Biochemist: The target is a eukaryotic superoxide dismutase, an enzyme that disposes of superoxide radicals.

Its sequence: MQIHHQKHHQAYVTNYNNALEQLDQAVSKGDASAVVKLQSAIKFNGGGHVNHSIFWKNLAPVKEGGGEPPKGALGGAIDTHFGSLEGLVKKMSAEGAALQGSGWVWLGLDKELKKLVVDTTANQDPLVTKGGSLVPLVGIDVWEHAYYLQYKNVRPEYLKNVWKVINWKYASEVYEKECK

The starting minibinder: QSFILRVVKKLIKMFKRLKKELKNADDDDKDRIKYEISTTKNLIYIVMPYFEENEDKERKKYSKYLRNN

Here is the predicted structure of the unmutated complex.
């Protein structure tokens, strides 16, 4: 599983860098039409790069604290907005299982409202495309390649088990940095 | 300054130019220019996470600018 994510991540980086060079040329010419045509490539490959970077940071082995519940401010905010960590996990799992096609389910922070949100993105769209004030805390990849080898292409079973390895410590660090 | 910061500065200039164009646009052009504005804004948001660590002030500055515009 990790090797397949690394190959996909490297391809996103390569294609993103290529699209950025083209974007630089288009914007230097003042060519707004060319900039619009590049959006799909930059959103897909830039989103793929950032989403997978977050995903790797959101995972930890159980020996290194994976699955340990968030404590402190994030834990308190989860209790306030979702009733409990279990309530949050249930909501995110339901949203991920219900998502049509490939995408991501997110726990995010709205920096303007200082509130937690659960939202989804299609394809490789990063969370910021759902609102410029949104900061990702936890992202769960629900593309088939994320769960195919271990869960035999059964998305709900993957979503039941992924929470055992979530790095809530990283999510808490981002929350505390960005909520200030 | 990094490559990403240079691109973002150019995108900000384009964003400002497009907003001026929208004010003077014929009705037939308004929807296209609005889409170009929205696209430019989204692209800035998509690329800003790739600023270098020593560019955090610029990231906060442009994030605030885009929220207010």
């Amino acid at each position: 599983m990790q090797i397949h994510h690394q190959k996909h991540h490297q391809a996103y980086v390569t294609n993103y860098n290529n699209a950025l060079e083209q974007l630089d040329q288009a914007v230097s010419k003042g060519d707004a039409s060319a900039v619009v045509k590049l959006q799909s490539a930059i959103k897909f490959n830039g989103g793929g790069h950032v989403n997978h970077s977050i995903f790797w940071k959101n995972l930890a082995p159980v020996k290194e604290g994976g699955g340990e519940p968030p404590k402190g401010a994030l834990g308190g905010a989860i209790d306030t907005h979702f009733g409990s960590l279990e309530g949050l996990v249930k909501k995110m799992s339901a949203e991920g299982a219900a998502l049509q096609g490939s995408g991501w389910v997110w726990l995010g922070l709205d920096k303007e409202l200082k509130k937690l949100v659960v939202d989804t993105t299609a394809n490789q769209d990063p969370l910021v495309t759902k609102g410029g004030s949104l900061v990702p805390l936890v992202g769960i990849d629900v593309w088939e390649h994320a769960y195919y080898l271990q869960y035999k292409n059964v998305r709900p079973e993957y979503l039941k088990n992924v929470w055992k390895v979530i790095n809530w410590k990283y999510a808490s660090e981002v929350y505390e940095k960005e909520c200030k | 300054q990094s490559f990403i910061l240079r691109v973002v500065k150019k995108l900000i200039k384009m964003f400002k130019r497009l907003k001026k164009e929208l004010k003077n646009a014929d009705d037939d052009d308004k929807d296209r220019i609005k889409y170009e504005i929205s696209t430019t804004k989204n692209l800035i948001y998509i690329v800003m996470p790739y600023f270098e660590e020593n560019e955090d002030k610029e990231r906060k500055k442009y994030s605030k600018y885009l929220r207010n515009n």

Where does the binder sit?

Structural biologist: On a mostly helical surface. Its first two helices cover target residues between Tyr16 and Val50, the second also reaches Val128 and Thr129, and the third lies near the target's Lys111 and Glu112. All structures and binding changes here are computed, with nothing measured at the bench.

Biochemist: With that as the baseline, does M14R raise, lower or preserve binding?

Structural biologist: It lowers predicted binding sharply. Met14, on the binder's first helix, rests against the target's Val27, Gly30, Ala32 and Val35. Arginine yields no reliable pose, probably because this nonpolar patch cannot accommodate a charge.

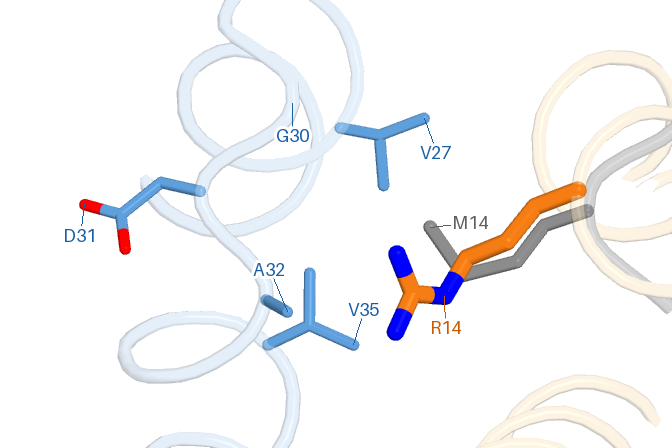
M14R near target Val27, Ala32 and Val35, with the old side chain gray, the new one orange and target residues blue. Dashes in these pictures mark polar contacts in a single prediction; the text follows the consensus of the predictions, so the two can differ.

Biochemist: Does the candidate with V7A and K10I gain or lose affinity?

Structural biologist: It loses a great deal of predicted affinity. Binder Val7 normally touches target Leu23 and Asp24, while Lys10 makes a salt bridge to Asp24, leans on Val27 and hydrogen-bonds to Ser28. The candidate cannot be placed with confidence, and either substitution could be responsible.

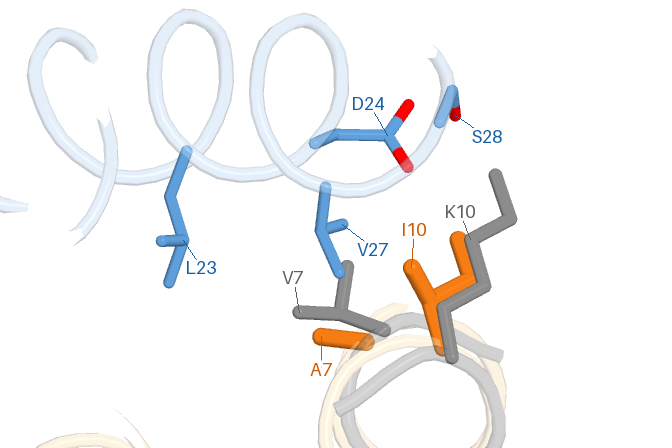
V7A and K10I laid onto the baseline's pose, beside target Leu23, Asp24, Val27 and Ser28.

Biochemist: Does T39V tend to improve or spoil binding?

Structural biologist: It seems to do neither in the prediction, so the baseline stays. On the second helix, valine meets the target's Val36 and Gln39 just as threonine does, suggesting the hydroxyl is dispensable.

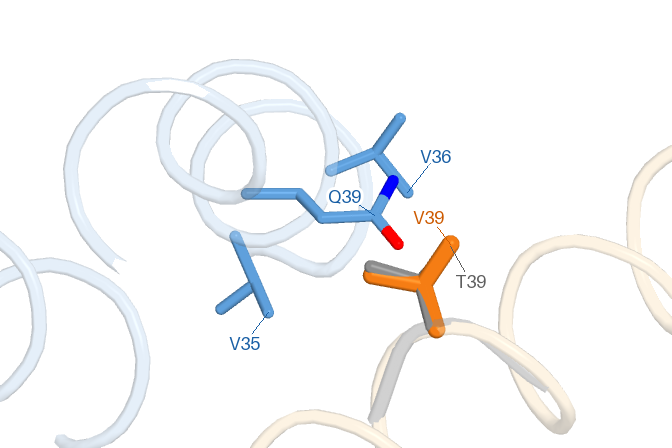
T39V beside target Val35, Val36 and Gln39.

Biochemist: Do M14F and Y45R together raise, lower or preserve binding?

Structural biologist: They preserve predicted binding and are not adopted. Phenylalanine covers the same nonpolar patch as methionine. Binder Tyr45 lies against target Val128 and Gly132, whereas arginine only grazes Val128. Other contacts shift too, so opposing effects could be cancelling.

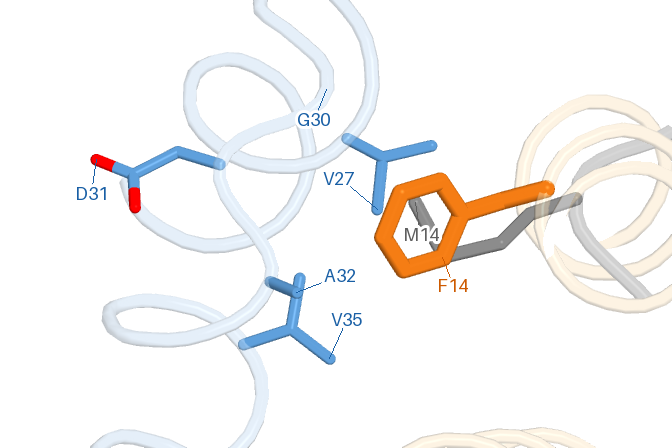
M14F among target Val27, Gly30, Ala32 and Val35.

Biochemist: With Y50F and S63E, is affinity gained or lost?

Structural biologist: Predicted affinity is gained, and this becomes the baseline. Binder Phe50 still sits against target Tyr16, His49 and Val50, without tyrosine's hydrogen bonds to the backbone. On the third helix, Ser63 has no lasting partner, but glutamate forms a salt bridge with target Lys111. Binder Arg59 also pairs with target Glu178. Better charge matching may help, though neither substitution can be credited alone.

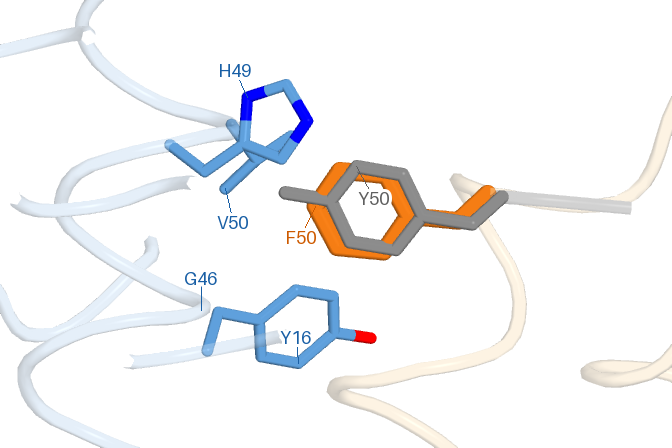
Y50F beside target Tyr16, Gly46, His49 and Val50.

Biochemist: Would M14I improve or spoil binding?

Structural biologist: It is predicted to spoil it badly. Isoleucine keeps target Val27 and Ala32 but loses Gly30 and Val35, and other first-helix contacts slip. Hydrophobicity alone seems insufficient: branching next to the backbone may fit poorly where methionine and phenylalanine can spread across the patch.

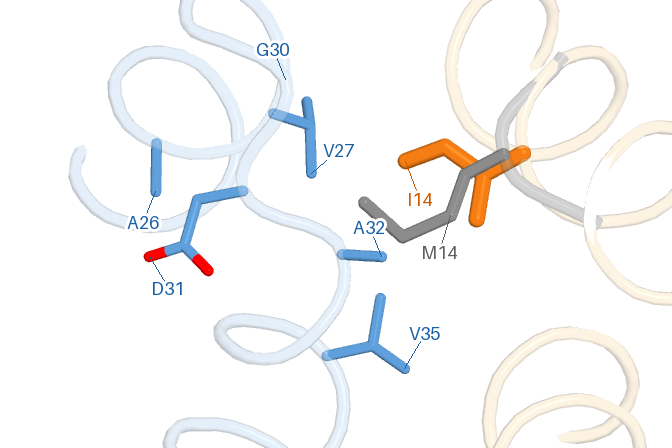
M14I near target Val27, Gly30, Ala32 and Val35.

Biochemist: Tell me whether R67M raises, lowers or preserves binding.

Structural biologist: It preserves modelled binding, leaving the baseline unchanged. Methionine keeps this third-helix position against target Glu112 but gives up arginine's salt bridge, which apparently contributes little.

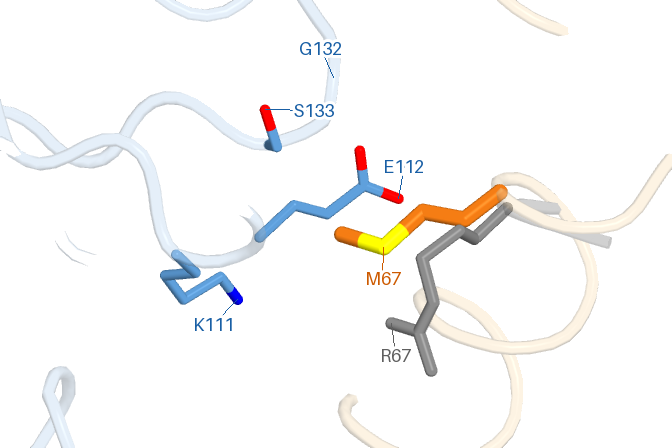
R67M near target Lys111, Glu112 and Gly132.

Biochemist: Does the N42L candidate gain or lose affinity?

Structural biologist: It gains predicted affinity and is the new baseline. Asn42, on the binder's second helix, only brushes target Gln39, while leucine settles against Thr129. Binder Ile46 loses its own contact with that threonine, but leucine's nonpolar surface plausibly covers the spot better.

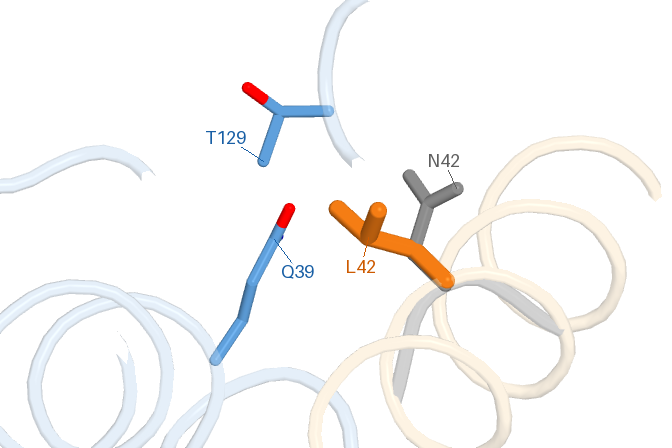
N42L beside target Gln39 and Thr129.

Biochemist: Does F50L tend to improve or spoil binding?

Structural biologist: It tends to spoil it in the prediction. Leucine touches the same target residues, Tyr16, His49 and Val50, so the contacts alone do not explain the drop. A broad aromatic ring may fill that space more fully.

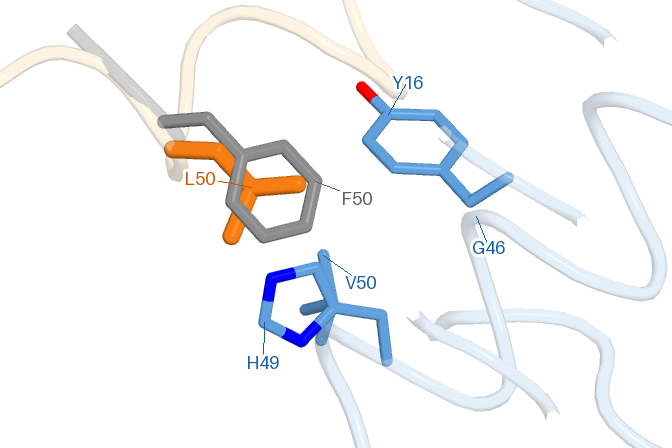
F50L beside target Tyr16, His49 and Val50.

Biochemist: Is binding raised, lowered or preserved by T40V?

Structural biologist: Preserved, as computed, so threonine stays. Both side chains merely skim target Val35 from the second helix, and trading a hydroxyl for a methyl adds no reach.

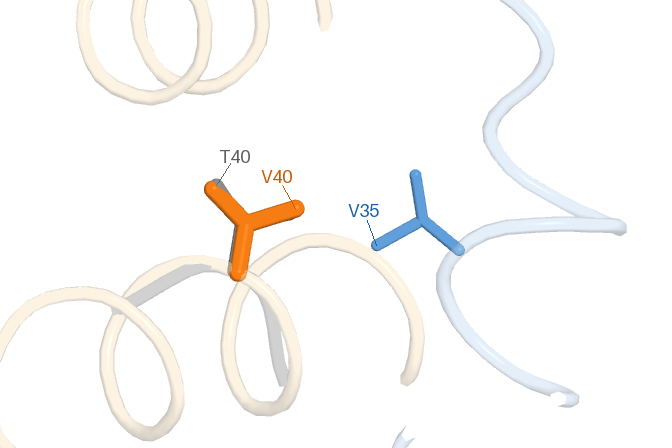
T40V near target Val35.

Biochemist: Does K10I by itself gain or lose affinity?

Structural biologist: It loses heavily in the prediction, and no trustworthy pose emerges. Isoleucine can supply neither lysine's salt bridge to target Asp24 nor its hydrogen bond to Ser28, so these probably anchor the first helix. This could account for the earlier result with V7A, whose own effect remains unknown.

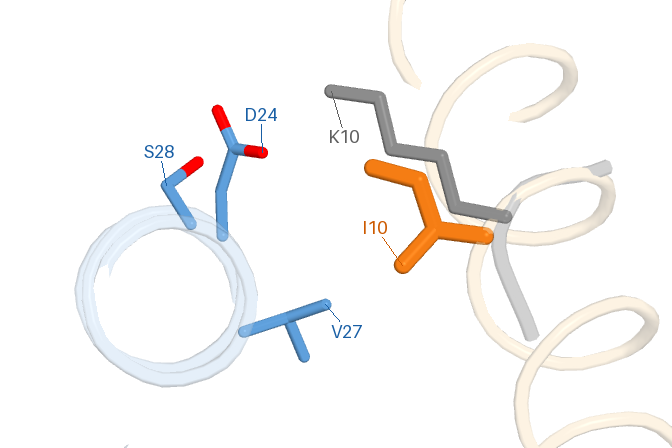
K10I beside target Asp24, Val27 and Ser28.

Biochemist: Would F3L improve or spoil binding?

Structural biologist: Neither is predicted, and the baseline stands. Near the binder's N-terminus, phenylalanine touches target Leu20, Glu21 and Asp24. Leucine retains Leu20 and Asp24, which appears to be enough.

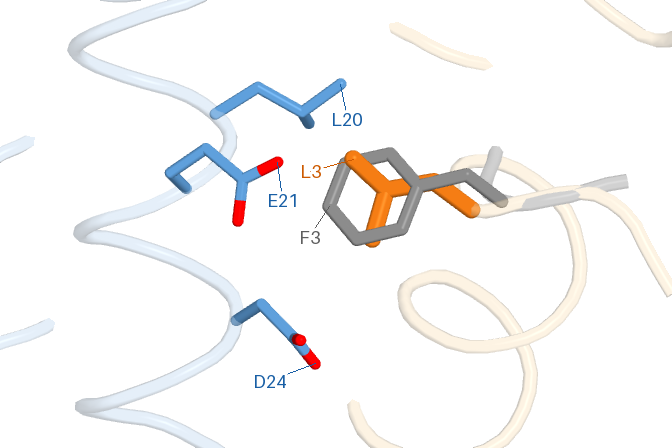
F3L beside target Leu20, Glu21 and Asp24.

Biochemist: Does P49L raise, lower or preserve binding?

Structural biologist: It raises predicted binding and joins the baseline. Binder Pro49 touches only target Val50, whereas leucine also reaches Pro126 and Val128, with some rearrangement elsewhere. The wider hydrophobic contact is a likely reason, and removing proline may also steady the second helix.

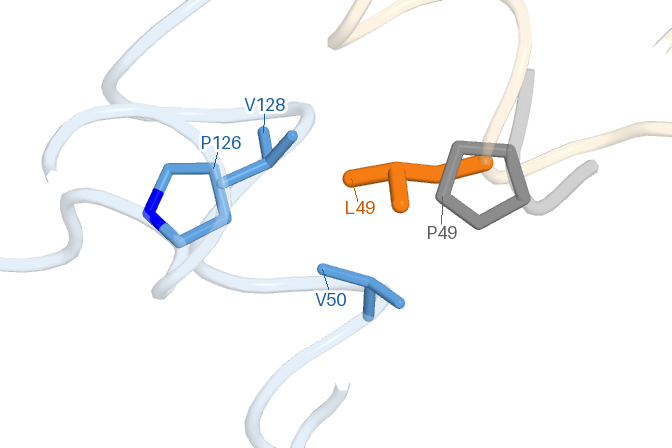
P49L among target Val50, Pro126 and Val128.

Biochemist: Does the Y35F candidate gain or lose affinity?

Structural biologist: Neither; expected affinity is about the same, so tyrosine stays. The ring, on the second helix, still rests on target Val36, and the lost hydrogen bond to Gln39 seems to matter little.

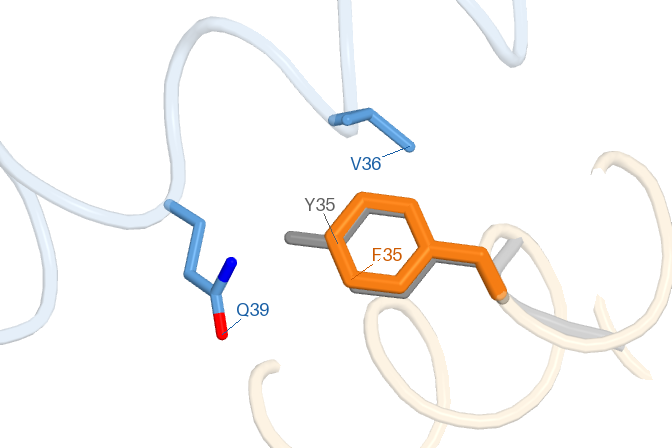
Y35F beside target Val36 and Gln39.

Biochemist: Do T40F and E63Q together improve or spoil binding?

Structural biologist: They seem to do neither in the prediction and are not kept. Binder Phe40 reaches target Ala32 and Val35, but binder Leu18 and Met14 respectively lose those contacts. Glutamine turns the salt bridge with target Lys111 into a hydrogen bond. Gains and losses may balance.

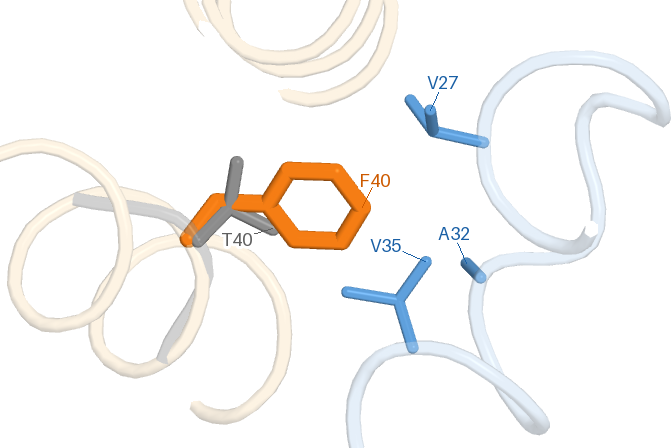
T40F near target Val27, Ala32 and Val35.

Biochemist: Tell me whether I46Y raises, lowers or preserves binding.

Structural biologist: It lowers modelled binding greatly. Ile46, on the binder's second helix, lies against target Lys43, and tyrosine adds Ile42, Pro126, Val128 and Thr129. However, binder Leu42 loses its hold on target Gln39 and Thr129, and binder Glu53 loses its salt bridge to Lys177. The bulky ring probably crowds out a better arrangement.

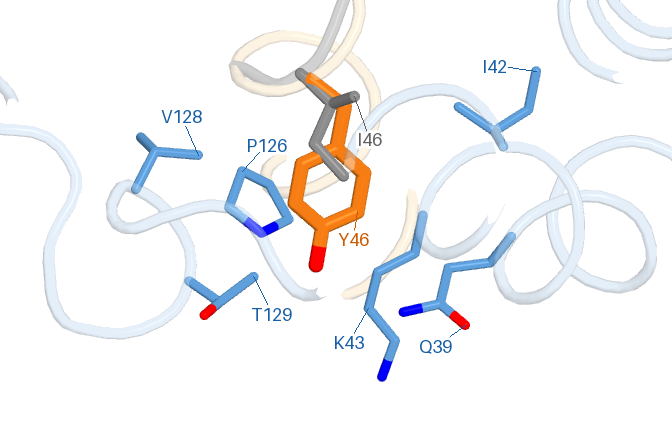
I46Y among target Ile42, Lys43, Pro126, Val128 and Thr129.

Biochemist: With Y35R and R59G, is affinity gained or lost?

Structural biologist: Neither; predicted affinity holds, as does the baseline. Binder Arg35 scarcely reaches target Val36 and lacks tyrosine's hydrogen bond to Gln39. Removing the binder's Arg59 side chain ends both an attraction to target Glu178 and a likely repulsion from Lys111, which may offset each other.

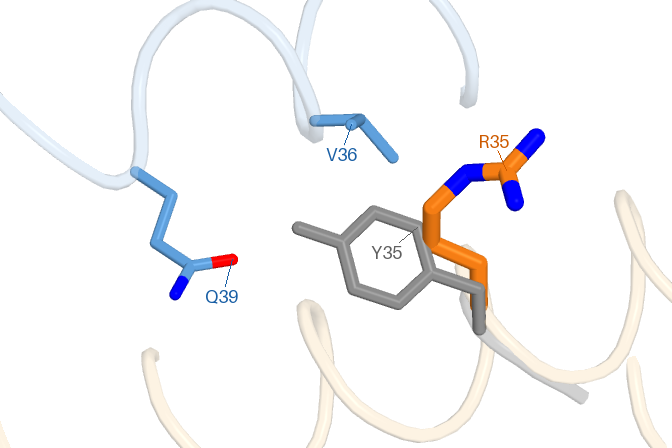
Y35R beside target Val36 and Gln39.

Biochemist: Which candidate is best overall?

Structural biologist: The one carrying N42L, P49L, Y50F and S63E. It is predicted to bind far better than the start, with a confidently modelled interface.

Its sequence: QSFILRVVKKLIKMFKRLKKELKNADDDDKDRIKYEISTTKLLIYIVMLFFEENEDKERKKYEKYLRNN

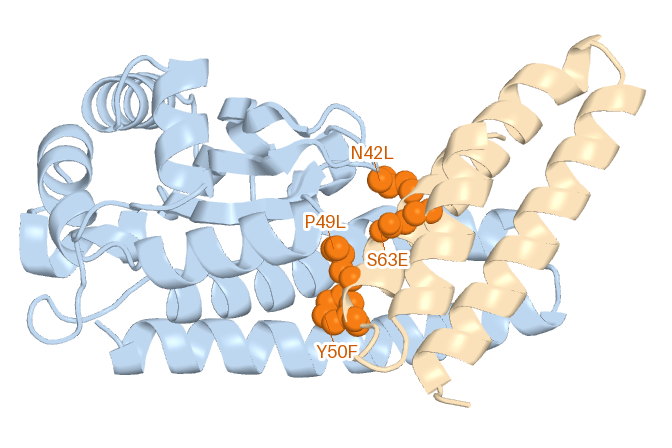
The final complex, with the target pale blue, the binder pale orange and side chains that differ from the start as orange spheres.

Biochemist: So what does this target want from a binder?

Structural biologist: On the first helix, the predictions favor Lys10 facing target Asp24 and Ser28, and Met14, or possibly phenylalanine, spanning the target's Val27, Ala32 and Val35. On the second, they favor Leu42 against target Thr129, Leu49 against Pro126 and Val128, a compact Ile46, and an aromatic ring at position 50 beside target Tyr16 and His49. Binder Glu63 opposite target Lys111 may help, though its gain appears only together with Phe50.

Binder positions 3, 35, 39, 40 and 67 tolerate the substitutions tried. The predictions argue against trading Lys10 for a nonpolar residue, putting charge or beta-branching at 14, shrinking the ring at 50 to leucine, and adding a bulky ring at 46, even one that touches more of the target.